The target is a CO dehydrogenase flavoprotein C-terminal domain-containing protein from a Pelagibacterales bacterium, and the sequence shown may be just one domain. Its binding site consists mostly of strands and neighboring loops, mixing aromatic, polar and charged side chains.

Target sequence: MFETSLKSGEIIEAIEFEIPQKSNYQKLPNPASRYAVVGVYVAKYKRGVNVAVTGAKSCVYNAKDLAGALSKNFSSSAINNVKITSSGMNSDIHASANYRANMVKTFAQKAVDAC

The starting binder is a nanobody: QVQLVESGGGLVQAGGSLRLSCAASGYTFSILMMGWFRQAPGKEREGVAAMLLEIDMTLYADSVKGRFTISRDKGKNTVYLQMDSLKPEDTATYYCAAQRRLSPGGTFDQWGQGTQVTVSS

A model of the two together, with the target as the first chain:
């Protein structure tokens, strides 16, 4: 399979946010790649929260369950009980789908705490 | 510290285009995001567009979506704002801003001096 930077650019352009009041991005780096094994961007606005996840699936996606929980209470404890399914997540020599699902929650919490 | 220098502002007729540039220097690997803010006289400063440099993720204000495009040269510390279909309401001082990885409160904490964009009817 041939990968290009155009796939990443197209995926990222489909996720459009307003400019947040505060935000942070946390990642589990992949030493063999510029792309993270999992990366989580958290953005807080006046009216809510958006959460974007990269590396866990083939495309960047909005983690709506995380965003919903954080919109009610912007704290890392607010997402302790949010279930992150491994369904649809990448599984390869770098990380399993289950591992990526666990890391999405962990790095979302780190991003919230860094705000 | 990070220093940000804007260029490319000017006077343009409604419907026209301008391209702004922001060159970053200093301790630039500390930069997480770069973006553009604007402030018209008598108004609050507002976000226009921003980019998370790690993954080229873009953010836009609703008022500019579809008309403005933020981009950067890969491997360079320069971001651009392509402004098309300009309206008189886009008249403002445009500021380049950066959010450092360790910015307190997760905010944009590095700012340029601004460049004026004026859109005439």

Numbering runs sequentially along each chain, and all substitutions are in the nanobody. Every structure and binding outcome here is computed, and none is measured.

At the start, the nanobody's CDR1 and CDR2 loops rest against target F17, Y25 and Y41, among others, while CDR3 hydrogen-bonds to target S23. Each mutant is built on the running best and compared with it.

Q: In CDR3, R101 grazes target N24 and T107 grazes target Q21. What do R101K and T107N do together?

A: They are predicted to diminish binding, and the mutant cannot be placed reliably. Such faint original contacts do not explain the loss.

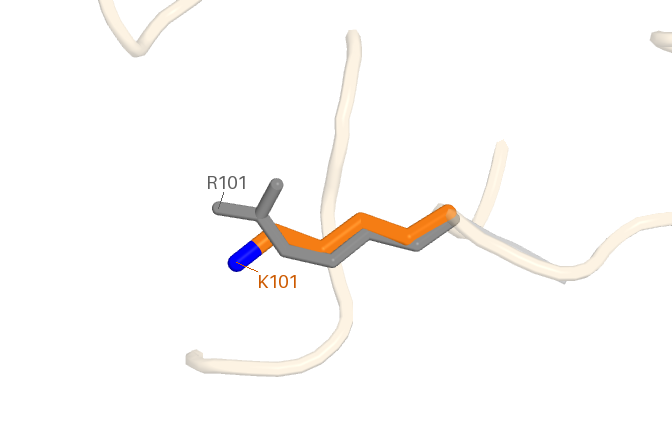
R101K overlaid on the earlier pose, with no target residue near enough to draw; close-ups show old side chains in gray, new ones in orange and target residues in blue. Here and below, any dashes link polar atoms that lie close in one sampled model; the text goes by what most predictions agree on, which may be fewer bonds.

Q: In CDR2, T58 brushes target E13 and L59 lies against target F17. How do T58Q and L59R fare?

A: Predicted affinity decreases, and the binding geometry is uncertain. Arginine may be a poor substitute for leucine beside a nonpolar ring, though T58Q could also contribute.

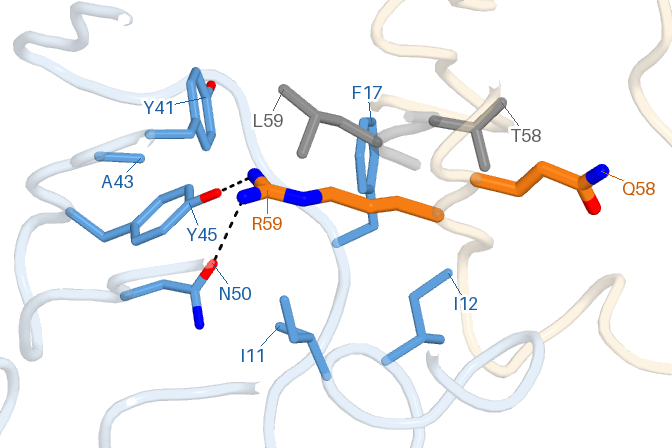
T58Q and L59R, with target residues including I12, F17 and Y41.

Q: M57 in CDR2 contacts target I12 and Y41. What about M57L?

A: It is predicted to boost binding greatly and becomes the running best. L57 keeps target Y41 and trades I12 for F17, while binder L59 gains target E18 and I19. Leucine, branched and less flexible than methionine, probably fits better against the two rings. The gain comes despite binder F37 leaving target I19, binder Q99 losing one hydrogen bond to target S23, and binder D62 nearing the like-charged target E18.

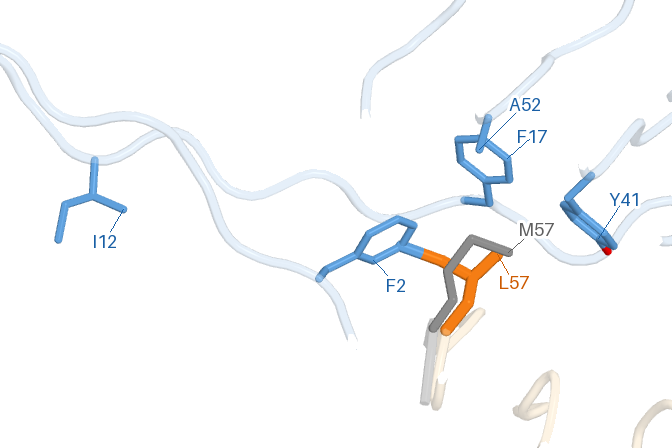
M57L, with target residues including I12, F17 and Y41.

Q: L32 in CDR1 rests on target Y25, while R100 in CDR3 has no lasting target contact. What follows from L32F with R100G?

A: The pair is predicted to be very damaging, and no dependable pose emerges. Phenylalanine adds bulk and glycine may loosen CDR3, but this mutant cannot separate those effects.

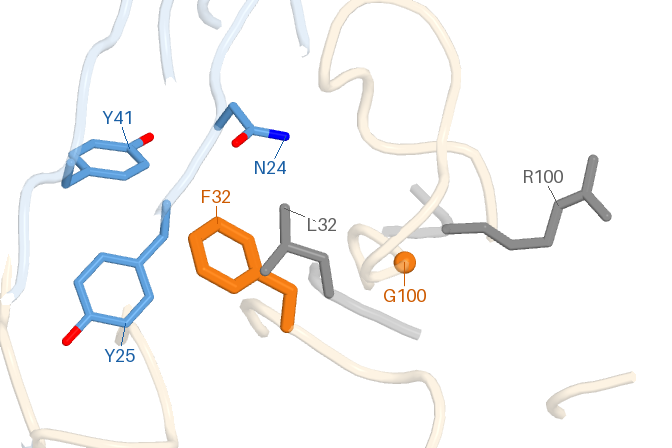
L32F and R100G, with target N24, Y25 and Y41.

Q: R101 still only skims target N24. What does R101Y do?

A: Predicted affinity falls sharply. Y101 makes just a glancing contact with target K27, so the ring apparently finds little surface to rest on in this setting.

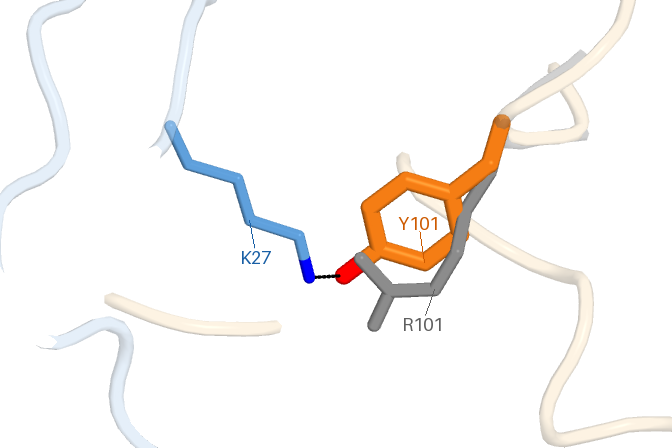
R101Y near target K27, with the old binder overlaid on the new pose.

Q: L57 contacts target F17 and Y41, and L59 now reaches target F17 through P20 as well as Y41. How does L57A with L59Y turn out?

A: It is predicted to be very harmful, leaving the pose unresolved. Alanine likely opens a gap by the target's rings that a tyrosine two positions along cannot fill.

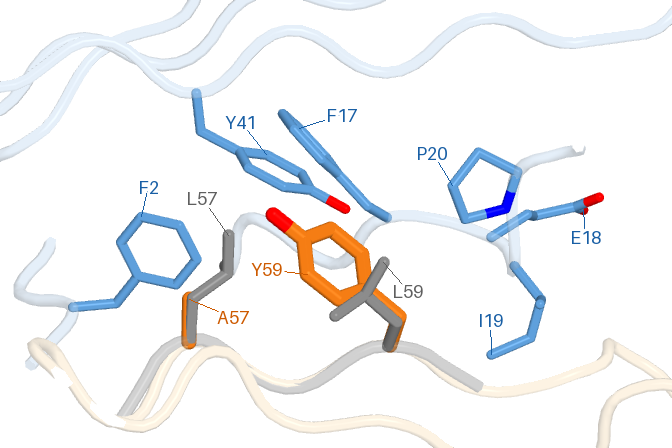
L57A and L59Y overlaid on the earlier pose, with target residues including F17, I19, P20 and Y41.

Q: With L32 still against target Y25, what does L32F do alone?

A: It is predicted to diminish binding greatly, and no trustworthy complex forms. The ring seems poorly accommodated in this background, even with R100 intact.

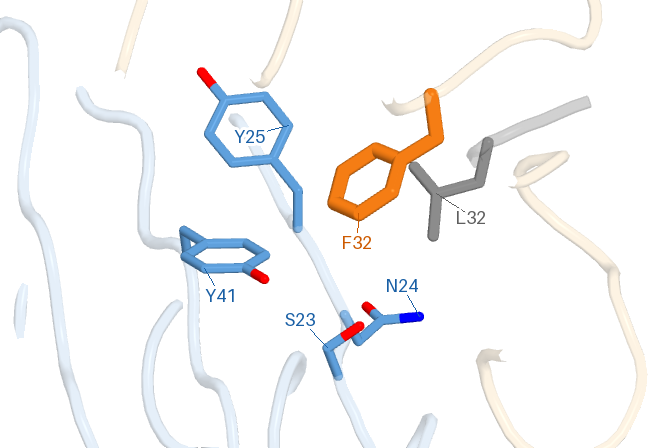
L32F, with target S23, N24, Y25 and Y41.

Q: L57 and L59 both lean on target F17 and Y41. What happens with L57S and L59V?

A: Predicted affinity drops steeply, with no settled pose. Both side chains shrink and serine is polar, so the pair probably gives up too much nonpolar contact.

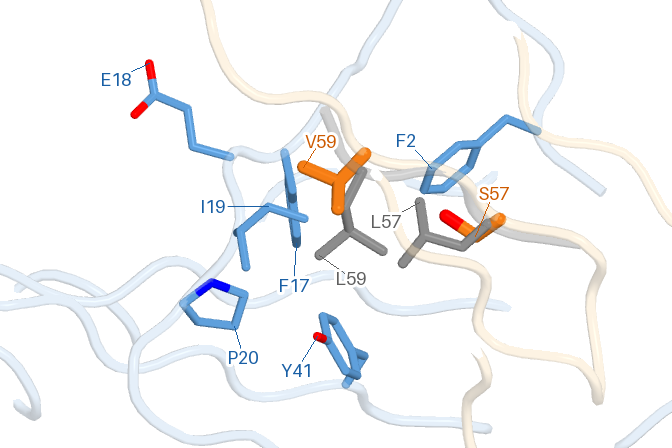
L57S and L59V overlaid on the earlier pose, with target residues including F17, I19, P20 and Y41.

Q: L32 touches target Y25, and R101 grazes target N24. What if L32F and R101Y are combined?

A: Together they are predicted to be highly advantageous, and this mutant becomes the running best, retaining M57L. F32 contacts target N24, Y25 and Y41, while Y101 lies against Y25 and makes a backbone hydrogen bond to N24. Binder T58 gains a backbone hydrogen bond with target I15, though binder L59 loses target E18, P20 and Y41.

Each substitution alone was predicted to be very harmful, so the benefit belongs to the pair. The two rings may hold each other in place around target Y25.

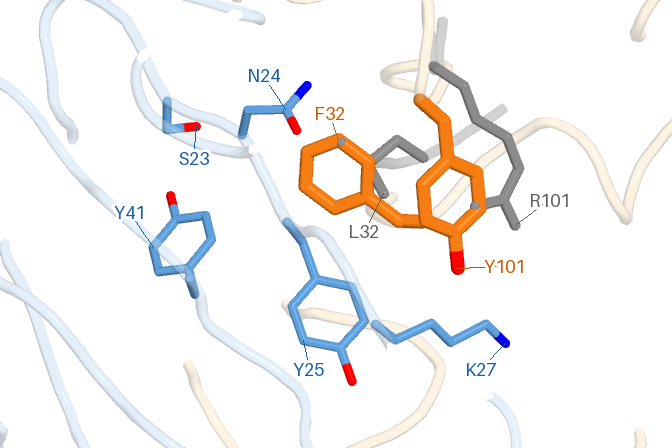
L32F and R101Y, with target residues including N24, Y25 and Y41.

Q: In CDR2, E54 forms a salt bridge with target K27, and D56 touches target A14 and pairs its backbone with target I15. What comes of E54W and D56Y?

A: They are predicted to be severely damaging, and the nanobody's placement becomes doubtful. Tryptophan cannot form the salt bridge, and two large rings may also disturb the backbone pairing.

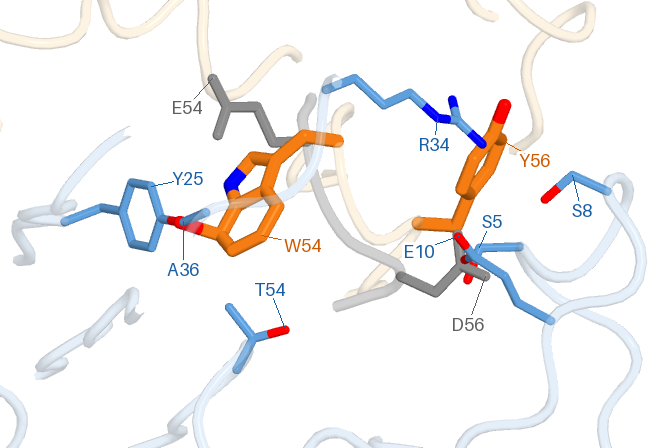
E54W and D56Y, with target residues including Y25, R34 and T54.

Q: F32 contacts target N24, Y25 and Y41, while L59 rests on target F17. How do F32L and L59T fare?

A: Predicted affinity decreases markedly, without a credible pose. Restoring L32 presumably deprives Y101 of its aromatic partner, and threonine offers target F17 less nonpolar surface. Either could be responsible.

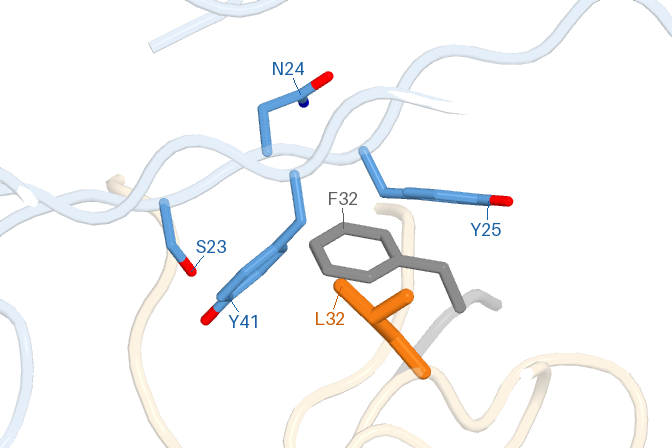
F32L, with target S23, N24, Y25 and Y41.

Q: L57 now nestles among target I15, F17 and Y41. What is the effect of L57R?

A: It is predicted to be very harmful, and no reliable arrangement is found. A long, charged side chain is probably ill suited to this hydrophobic patch.

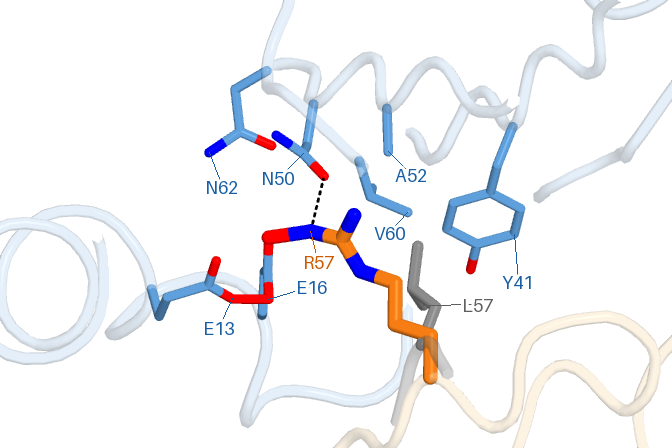
L57R, with target residues including E13, E16, Y41 and A52.

Q: I55 in CDR2 sits against target T54. What about I55Y?

A: It is predicted to diminish binding substantially. The pose shifts, with Y55 touching target Y35, T54 and V60 and hydrogen-bonding to the backbone of target G55. Binder E54 and F37 also gain contacts. However, binder L57 leaves target F17 and Y41, and binder T58 loses its backbone bond with target I15. The larger ring seems to gain local contacts at the expense of more valuable ones.

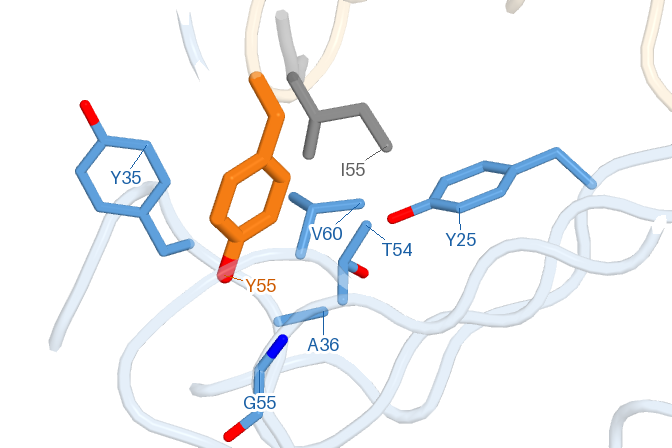
I55Y, with target residues including Y35, T54, G55 and V60.

Q: Y101 lies on target Y25 and makes a backbone hydrogen bond to target N24. What does Y101L do?

A: Predicted affinity falls a long way. L101 only brushes target N24, Y25 and Q26, and the hydrogen bond disappears, although binder L59 regains target P20. Hydrophobicity alone seems insufficient: beside F32, tyrosine's flat ring may be what positions the loop.

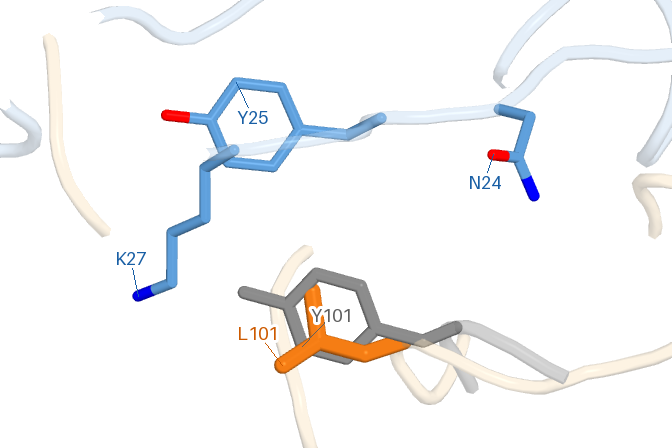
Y101L, with target N24, Y25 and K27.

Q: L52 in CDR2 contacts target Y25 and Y41, and L57 contacts target I15, F17 and Y41. What results from L52Y with L57I?

A: The combination is predicted to be very damaging, with no convincing pose. Tyrosine may crowd the target's rings, and isoleucine branches closer to the backbone than leucine does. Neither effect is isolated here.

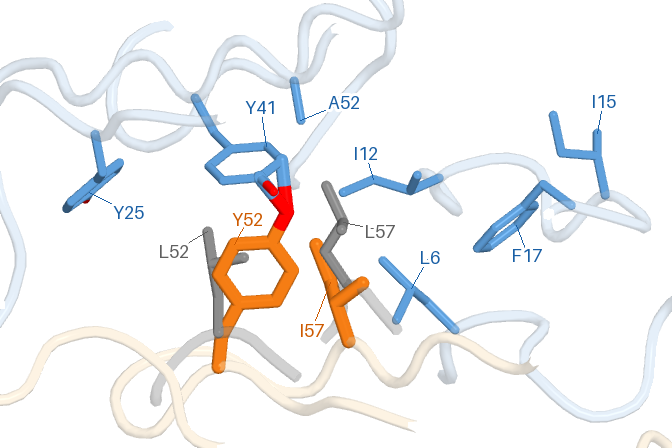
L52Y and L57I, with target residues including I15, F17, Y25 and Y41.

Q: D56 adjoins target A14 and I15, and Y101 engages target N24 and Y25. How do D56T and Y101K turn out?

A: They are predicted to diminish binding greatly, and the pose is again uncertain. Losing the ring at 101 is a plausible cause, as with Y101L, though threonine could also unsettle CDR2.

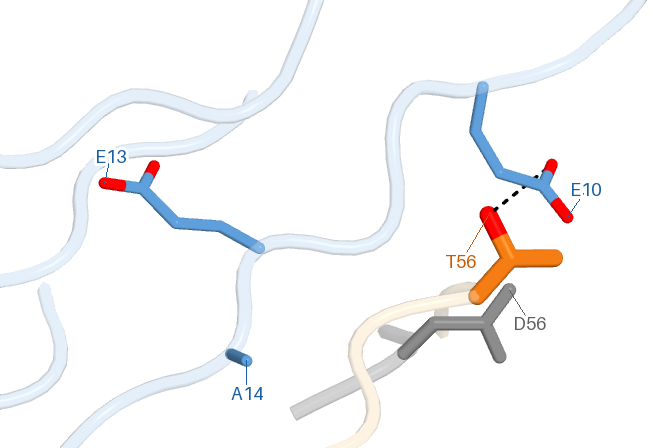
D56T, with target E10, E13 and A14.

The best design overall carries L32F, M57L and R101Y. It has a confidently modelled interface and is predicted to bind far better than the start.

Final sequence: QVQLVESGGGLVQAGGSLRLSCAASGYTFSIFMMGWFRQAPGKEREGVAAMLLEIDLTLYADSVKGRFTISRDKGKNTVYLQMDSLKPEDTATYYCAAQRYLSPGGTFDQWGQGTQVTVSS

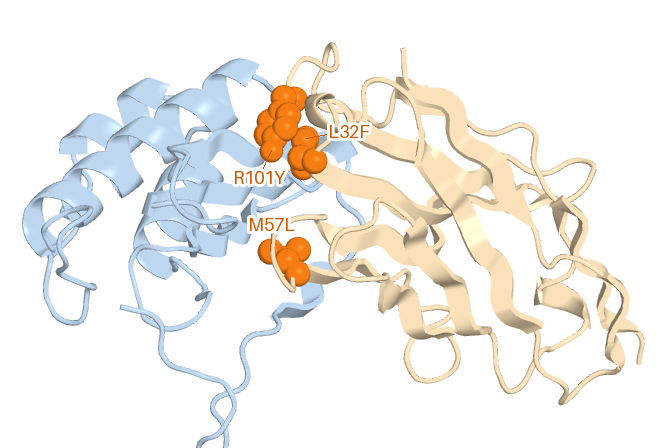
The final complex, with the target in pale blue, the binder in pale orange and side chains that differ from the start as orange spheres.

The predictions favor a binder that covers target F17, Y25 and Y41 with well-fitted nonpolar side chains. That means leucine at binder position 57, and F32 together with Y101 around target Y25. Binder M33, L52 and L59 complete this surface, although none was changed alone.

Backbone hydrogen bonds hold the favored pose, joining binder D56, T58 and Y60 to target I15 and F17, and binder Q99, Y101 and G106 to target S23 and N24. Salt bridges link binder E54 to target K27 and binder K65 to target E18.

The predictions argue against arginine at binder position 57, tyrosine in place of the compact I55, shrinking both L57 and L59, and replacing both CDR2 acids, E54 and D56, with large rings. They also disfavor installing either F32 or Y101 without the other.